Binder design against a gammaproteobacterial MBL fold metallo-hydrolase

The surface covered by the binder was a broad patch of loops, edged by helices and a short stretch of strand, on an MBL fold metallo-hydrolase from Gammaproteobacteria. The target sequence may represent only one domain of that protein. All structures and binding outcomes described here came from computer prediction, and none was measured.

Target sequence: MQLIKCNNYQSWAYKSDEACILVDPWLSELQEIPGARWLLYREKTSDHYFLRYNLIDKVTHLVVTAHFSDHLDPESLKYFDKGIKIFTTKHASYALSKLGFTNIIVVKAGDKFDINNMTLEIEEAGKPYNTTSFAYYLHSNGKTVFHEPHTINKNFVSKHPIEVLISTTDLVKVFGMVMVSMSYNKLRKIIDNNHVEYIAPTGSKPSHSKGLLSRVLYIKEENQNVIFDDNRVCSNSYDSFVI

Starting binder, a 94-residue minibinder: MDFDILNRLSLEKALQFLFELQGFVEYGDPSKEELEELFKKYFGDDVSDAPEYAFKVFEDSKDNPDSAFLLYAKFILAFRKLVRNNGFDDDFDD

Predicted complex (target, then binder):
């Protein structure tokens, strides 16, 4: 199984012989709150892996971890057949139904799905995202990827040894006080308390988001050429890791 | 409508409410019942006319696209007051 960092933001893929799972696709030029670019938008900095290499037809399953515009981009979803199987949240399912998708599975913590030689196991998201998003384990060949798109609770104990932890690394605080992402320091504590072999950074460069809402954010970005050193994998777009 | 109803919530619950409301603002055409369910989930039965007010704003947004985004922005401003009054939340700390 091949884990792929599809872009410099939130999109990841898992490729096996017979299945390809694409997470939170962003293929469009501009990601925005629909009809409200003035509030929040982001311009892409590189093409998405599946667009760059003409591999969209190889995608067999979608995972949409949240309804937020940085995980659910309507323009990007136009590239996919409306019958594609999608694992997602209740909130995101309403948006996806309005976009014409007909094969939507609303997931909950503890659910397991076998997808070829891979198993998708749903986990509760960290607070405050636990009501609007999910985390998941992806199991293949006796090894596990854990992906938390937003925040990991400080008391988190993984159900499994983690080969690759996909996590945010850049600190974001709303109104300078309320943390809504991981930070380098918080992530180090998670690693100390769990069996984690590698870190794969996601959600990089939050300062590239623009609009009125971006102005209420305090942001501290990490140098991804330095943090976690030899334990960091998938640092750049199109990087992959074989499990 | 009293946007300071957010003062009844912890910072965590207020963010959860804002995240759910954002889904309706971005992609939704919420029914009156869906808005009633949202407000009851976070504030219980003592919500006065808040769900009806919100529904009228969403109905108005069909002709005035910014109306729902302005409703959301007013809740964001109320959240700012809540943050100032509650100080730092340990669940959001490193």
């Amino acid at each position: 199984m091949q884990l792929i960092k599809c872009n410099n933001y939130q999109s990841w893929a898992y490729k096996s012989d017979e299945a390809c799972i694409l997470v939170d696709p962003w293929l469009s030029e501009l990601q925005e709150i629909p009809g409200a670019r003035w509030l929040l938008y982001r311009e892409k900095t590189s093409d998405h892996y599946f667009l760059r290499y003409n591999l969209i037809d190889k995608v067999t399953h979608l995972v949409v971890t949240a309804h937020f515009s940085d995980h659910l981009d309507p323009e990007s979803l136009k590239y996919f057949d409306k019958g594609i199987k999608i694992f997602t949240t209740k909130h995101a399912s309403y948006a996806l139904s309005k976009l014409g998708f007909t094969n939507i599975i609303v997931v909950k913590a503890g659910d397991k799905f076998d997808i070829n030689n891979m198993t998708l196991e749903i986990e509760e998201a960290g607070k405050p995202y636990n009501t609007t998003s999910f985390a998941y384990y992806l199991h293949s060949n006796g090894k596990t990827v854990f992906h938390e798109p937003h925040t990991i609770n400080k008391n988190f104990v993984s159900k499994h040894p983690i080969e690759v932890l996909i996590s945010t690394t850049d600190l974001v605080k709303v109104f300078g006080m309320v943390m809504v992402s991981m930070s380098y320091n918080k992530l180090r504590k998670i690693i100390d308390n769990n069996h984690v072999e590698y870190i794969a950074p996601t959600g990089s460069k939050p300062s590239h988001s623009k609009g009125l809402l971006s102005r209420v954010l305090y942001i501290k970005e990490e140098n991804q050429n330095v943090i976690f050193d030899d334990n960091r994998v998938c640092s750049n777009s199109y990087d992959s890791f074989v499990i | 409508m009293d946007f300071d109803i957010l003062n009844r919530l912890s910072l965590e619950k207020a963010l959860q409410f804002l995240f759910e409301l954002q889904g309706f603002v971005e992609y939704g055409d919420p029914s009156k019942e869906e808005l009633e369910e949202l407000f009851k989930k976070y504030f219980g039965d003592d919500v006065s006319d808040a769900p009806e007010y919100a529904f009228k704003v969403f109905e108005d947004s069909k002709d005035n696209p910014d109306s729902a985004f302005l409703l959301y922005a007013k809740f964001i401003l109320a959240f700012r007051k809540l943050v100032r009054n509650n100080g730092f939340d340990d669940d959001f700390d490193d």

At the start, the binder's helix 2 lay across the target's H67, F68, H91 and the loop from K127 to T132. Helix 5 reached the target's I33 to L39 at one end and F175 to V178 at the other, and the binder's tail lay near M177 and V178. Each step altered the incumbent, meaning the best design so far, and was compared with it.

Step 1. Next to the incumbent, the variant with L11V, E26K and F92W was predicted to bind equally well. In helix 2, V11 sat more firmly against the target's V178, while K26 gave up the target's P34 for hydrogen bonds to S69 and the H67 backbone. In the tail, F92 had rested on the target's K127, P128 and V178, but the larger tryptophan lay elsewhere, among N153, K154, K186, K189 and I190. The binder's E12 also lost its salt bridge to the target's K127. Gains and losses may have cancelled, and nothing was kept.

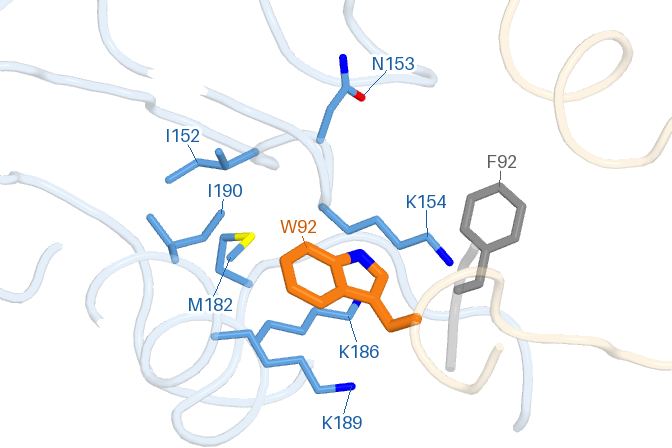
F92W near the target's N153, K154, K186, K189 and I190, with the old binder laid onto the new pose, the old side chain gray, the new one orange and target residues blue. Only one of the repeated predictions is pictured each time, with dashes for its possible hydrogen bonds; a bond that most other predictions lack is treated as absent in the text.

Step 2. Binding was evaluated for E20R, G28Y and F92Y, which together hurt predicted binding severely. R20 in helix 2 kept the glutamate's hydrogen bond to the target's H91, and Y28 in the following loop reached the target's Y94. Y92, however, only grazed K127 and P128 and left V178, and the binder's G23 lost its backbone hydrogen bond to the target's H67. An arginine beside the target's histidine, a loop deprived of its flexible glycine or the loosened tail could each have been responsible. All were discarded.

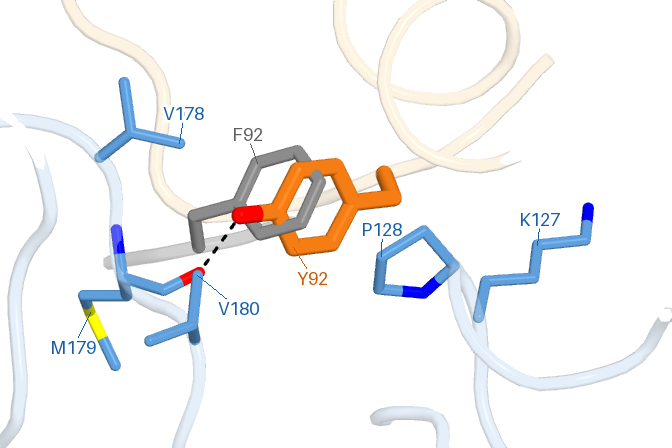
F92Y near the target's K127, P128, V178 and M179, with the old binder laid onto the new pose.

Step 3. The predicted verdict on F79K was that binding worsened. F79 in helix 5 had lain against the target's F175. Lysine still reached that ring, but the binder's V83 lost contact with the target's V178. A flexible, charged side chain was probably a poor substitute for an aromatic one on this hydrophobic patch, so F79 stayed.

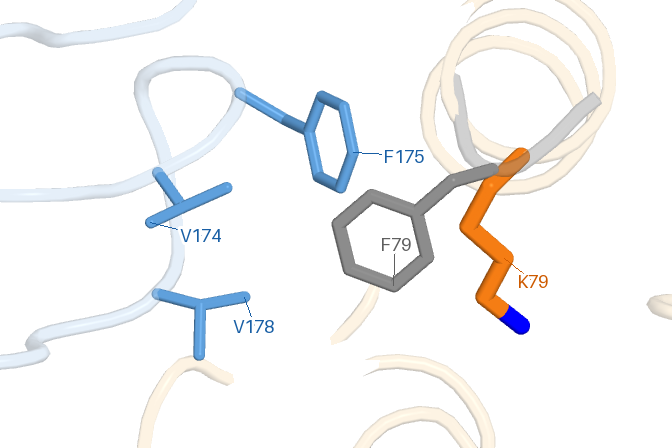
F79K beside the target's V174, F175 and V178.

Step 4. The variant carrying L11M, E12M and E20I, all in helix 2, was predicted to bind worse than the incumbent. M11 skimmed the target's V178, as leucine had. M12 lay along the target's K127 and P128 but could form no salt bridge, and I20 touched H91 but could form no side-chain hydrogen bond. Losing these polar interactions plausibly caused the decline, though their effects were not separated. The incumbent stood.

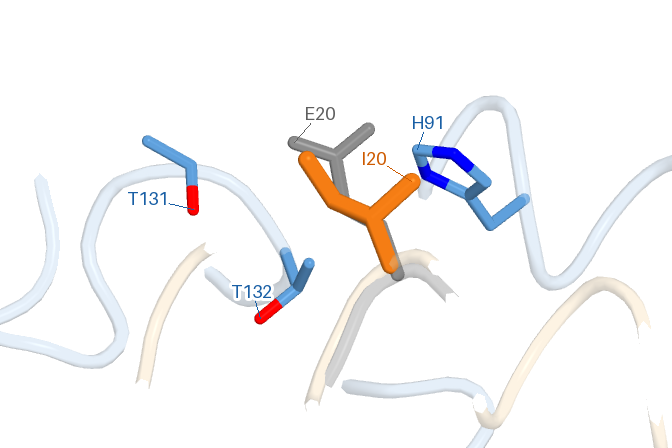
E20I beside the target's H91, T131 and T132.

Step 5. V83M was evaluated alone, and it hurt computed binding. Valine in helix 5 had nestled among the target's F175, M177 and V178, whereas methionine retained F175 and V178 but missed M177. Both residues are hydrophobic, so the longer, unbranched shape was the likelier problem. The change was dropped.

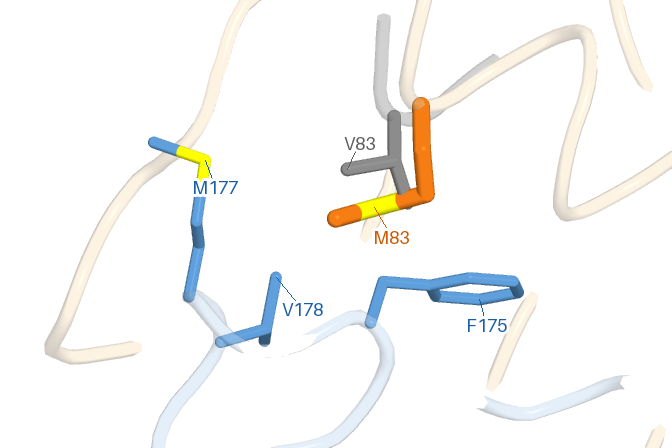
V83M beside the target's F175, M177 and V178.

Step 6. With V83I in the binder, predicted binding held steady. Isoleucine preserved all of valine's contacts with the target's F175, M177 and V178. Taken with the methionine result, this suggested that the site suited a compact, beta-branched side chain, with no reward for an extra carbon. V83 remained.

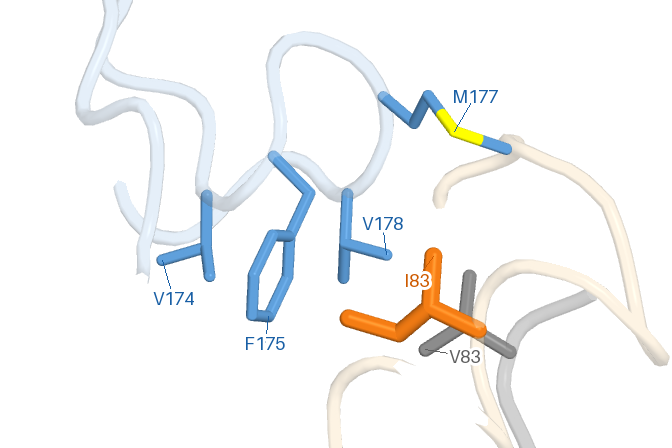
V83I beside the target's V174, F175, M177 and V178.

Step 7. Compared with the incumbent, the E34Y variant was expected to bind about as well. E34 in helix 3 had only brushed the target's Y94, while tyrosine settled against both Y94 and K90. The binder's D90 also gained a salt bridge to the target's K173. These added contacts brought no clear benefit, perhaps because they lay at the rim of the interface, and the change was not kept.

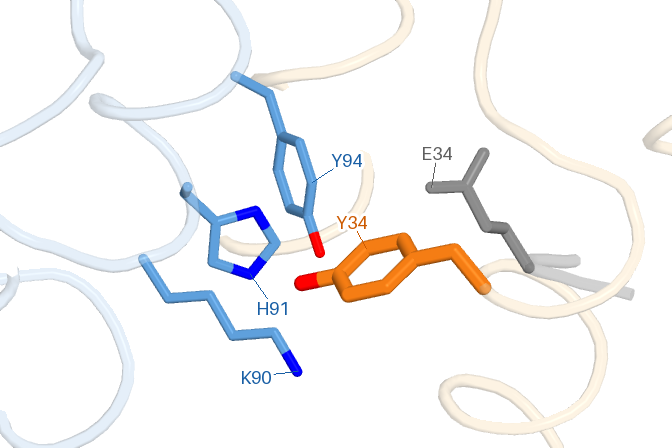
E34Y beside the target's K90, H91 and Y94.

Step 8. Binding was evaluated for G23V, which helped in the prediction. G23 in helix 2 had offered only a backbone hydrogen bond to the target's H67. In its place, valine fitted against the rings of the target's H67, H91 and Y94. The binder's F24 and Y27 also came to rest on Y94, although Y27 let go of the target's L72. The side chain probably filled a hollow that glycine had left empty, and this variant became the incumbent.

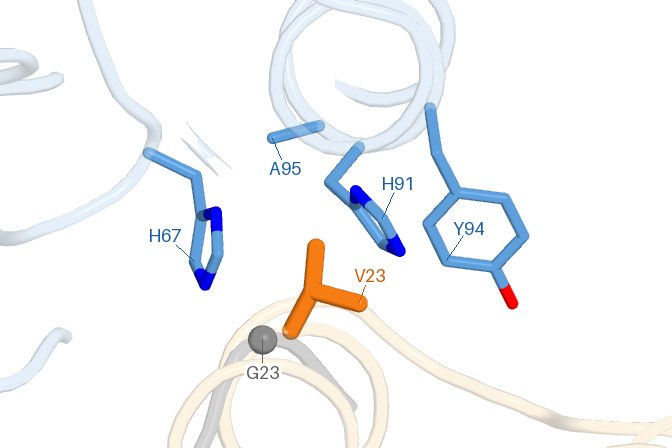
G23V among the target's H67, H91, Y94 and A95.

Step 9. For F19I, R80Q and D90R together, the computed verdict was weaker binding. F19 in helix 2 had been cradled by the target's F68, P128, Y129 and T132. Isoleucine lost P128, while keeping the others and the backbone hydrogen bond to H67. Q80 in helix 5 still met the target's F175, and R90 in the tail gained a backbone hydrogen bond with the target's M179. Removing a well-enclosed ring was a plausible cause, though it was not tested alone. None of the changes was retained.

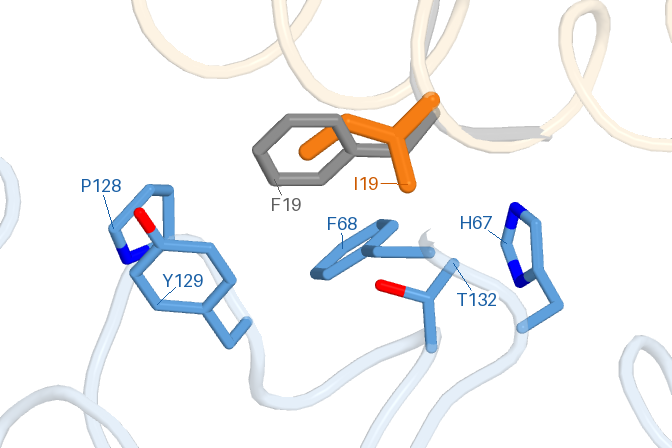
F19I among the target's H67, F68, P128, Y129 and T132.

Step 10. Next to the incumbent, the N86R variant was modelled as binding equally well. Neither asparagine nor arginine at this helix 5 position made lasting contact with the target, so the added charge apparently had no partner there. N86 stayed.

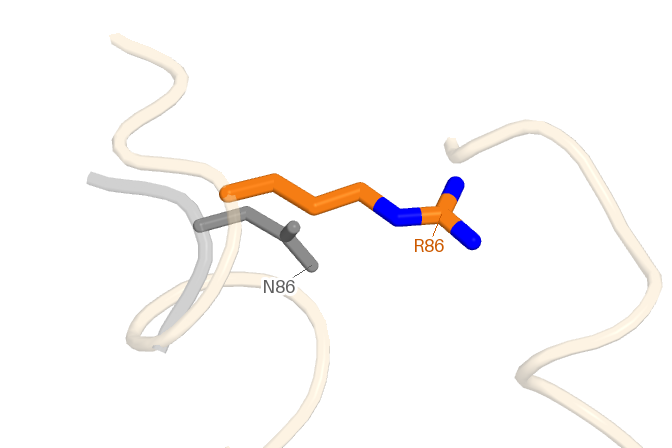
N86R, with no target residue close enough to be drawn.

Step 11. E20M, E34K and F69L were evaluated together, and they did heavy damage to predicted binding. In the incumbent, E20 had hydrogen-bonded to the target's H91, E34 had lain at the edge of the target's Y94, and F69 in helix 5 had covered the target's I33, A36 and L39. The variant could not be placed reliably on the target, so there were no new contacts to interpret. The loss of a hydrogen-bonding group, the charge reversal and the smaller hydrophobic side chain all remained possible causes. The variant was set aside.

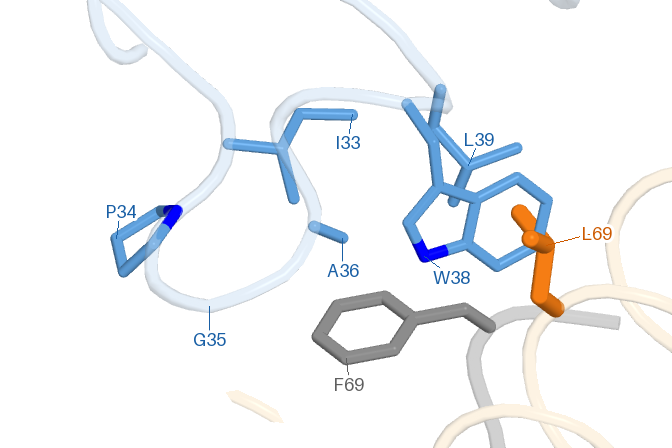
F69L near the target's I33, P34, A36, W38 and L39, with the variant laid onto the earlier design's pose.

Step 12. Under Q22E, predicted binding stayed level. Glutamine in helix 2 had leaned on the target's F68, and the similarly shaped glutamate did the same. The contact seemed indifferent to the added charge, and Q22 was retained.

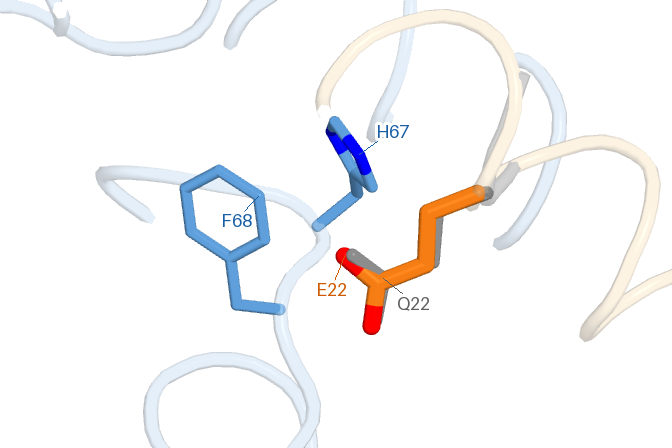
Q22E beside the target's H67 and F68.

Step 13. Relative to the incumbent, the S61A variant was predicted to bind much the same. This helix 4 position did not engage the target with either side chain, which likely explained why the hydroxyl was dispensable. The change was not adopted.

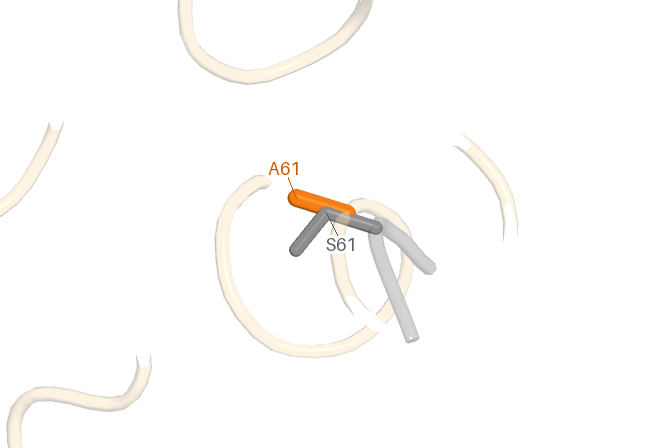
S61A, with no target residue close enough to be drawn.

Step 14. Binding was evaluated for E26V, D66L and D90Y, which together helped predicted binding. V26 in helix 2 kept the contacts with the target's I33 and P34 without bringing a charge to those nonpolar residues. L66 in helix 5 still lay against the target's W38, though without aspartate's hydrogen bond. In the tail, D90 had hardly reached the target, whereas Y90 rested on V178 and formed backbone hydrogen bonds with M177 and M179. The binder's D89 also paired with the M177 backbone, so the tail ran along the target's strand.

Each change replaced an acid beside a hydrophobic surface, which may explain the gain, but none could be credited alone. Backbone pairing with M179 had also appeared with R90 in the weaker variant of step 9, so it did not guarantee improvement. All three changes passed into the new incumbent.

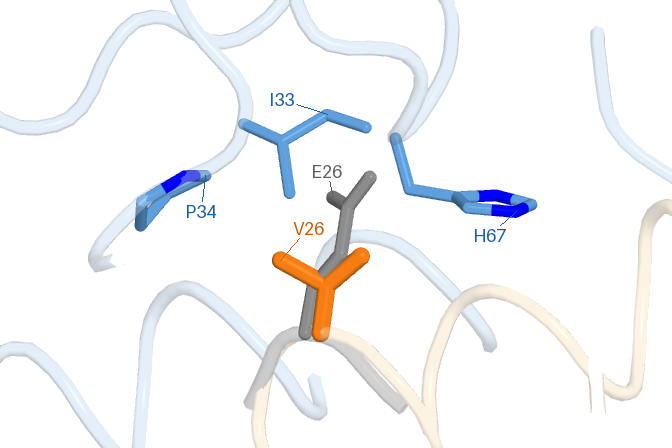
E26V beside the target's I33, P34 and H67.

Step 15. The verdict on F88G was no real difference in computed binding. F88, at the start of the tail, had covered the target's M177, which glycine scarcely reached. Backbone hydrogen bonds from the binder's D89 to M177 and from D93 to the target's K154 also disappeared. The contacts did not explain why these losses cost so little. F88 stayed.

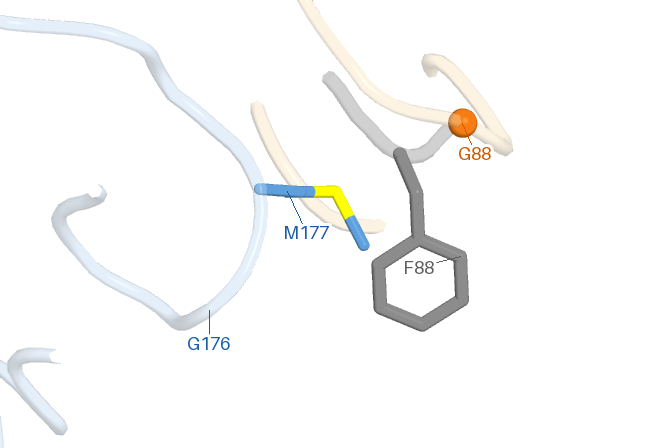
F88G beside the target's G176 and M177.

Step 16. Next to the incumbent, the E12V variant was expected to bind equally well. By this stage E12 in helix 2 lay against the target's K127 without a salt bridge. Valine kept that contact and added P128, while the binder's D93 lost its backbone hydrogen bond to the target's K154. The acid seemed unnecessary in this setting, but replacing it gained nothing, and E12 remained.

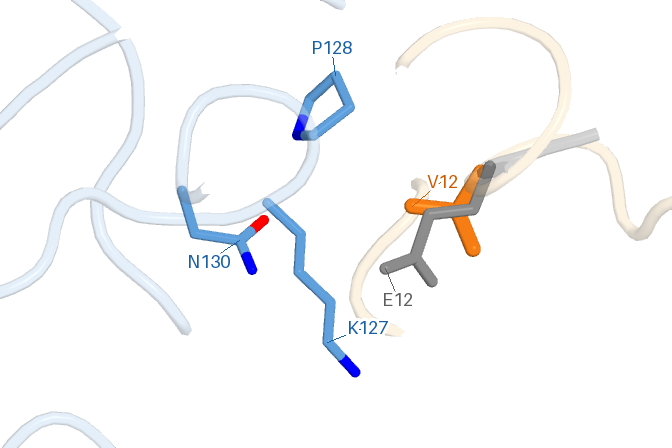
E12V beside the target's K127, P128 and N130.

Step 17. E34Q, D63K and F88G were evaluated as a set, which hurt predicted binding badly. Q34 in helix 3 moved closer to the target's Y94, K63 in helix 4 newly grazed W38, and G88 lost M177. The whole binder shifted. Its E12 and L15 left the target's K127 and P128, Q16 switched its hydrogen bond from N130 to T131, and E20 also bonded to T131. Since F88G alone had been tolerated, the charge changes or the combination probably dislodged helix 2. The incumbent was unchanged.

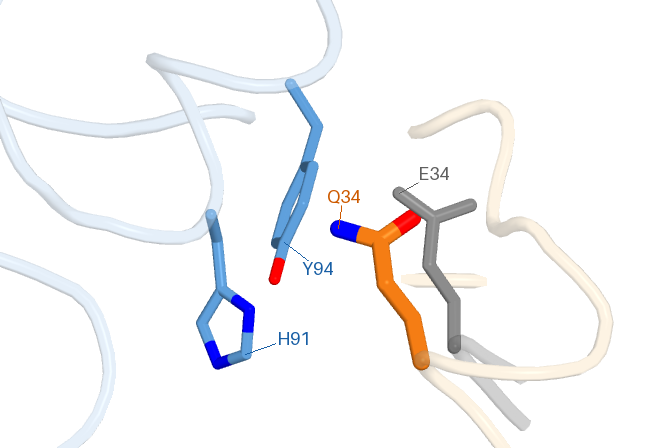
E34Q near the target's H91 and Y94, with the old binder laid onto the new pose.

Step 18. With L77V in the binder, modelled binding was steady. Neither residue at this helix 5 position held a consistent contact with the target, so shortening the side chain apparently removed nothing the interface needed. L77 was kept.

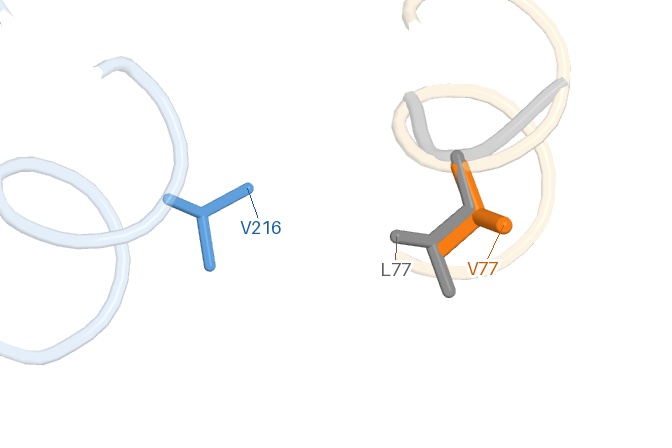
L77V near the target's V216.

The best design overall was the incumbent from step 14, carrying G23V, E26V, D66L and D90Y. It was predicted to bind far better than the starting design, and its interface was modelled with confidence.

Final binder: MDFDILNRLSLEKALQFLFELQVFVVYGDPSKEELEELFKKYFGDDVSDAPEYAFKVFEDSKDNPLSAFLLYAKFILAFRKLVRNNGFDYDFDD

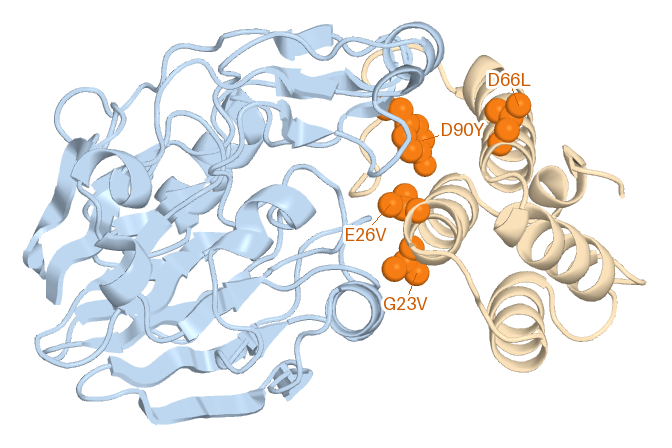
The whole final complex, with the target pale blue, the binder pale orange and the side chains that differ from the start shown as orange spheres.

The predictions favored a binder whose helix 2 fitted closely into the middle of the site. The clearest single gain came from a small branched hydrophobic residue at binder position 23, against the target's H67, H91 and Y94. Around it, the best design retained aromatic F19 against the target's F68, P128 and Y129, and aromatic F24 and Y27 against Y94. It also kept polar Q16 and E20, hydrogen-bonded to the target's N130 and H91. Every variant that replaced E20 or F19 fared worse, although always alongside other changes.

On the flanks, the predictions favored nonpolar side chains over nonpolar surface. The binder's V26, L66 and F69 covered the target's I33 to L39, while the patch from F175 to V178 suited phenylalanine at binder position 79 and valine or isoleucine at 83. The favored tail paired its backbone with the target's M177 and M179, placed Y90 and F92 on V178, and offered aspartates to K154, K173 and K186. The changes most clearly disfavored were lysine at 79 and methionine at 83, and combinations that reversed the charge at 20, 34 or 63 also warranted caution. Single changes at binder positions 12, 22, 34, 61, 77, 86 and 88 left predicted binding about where it was.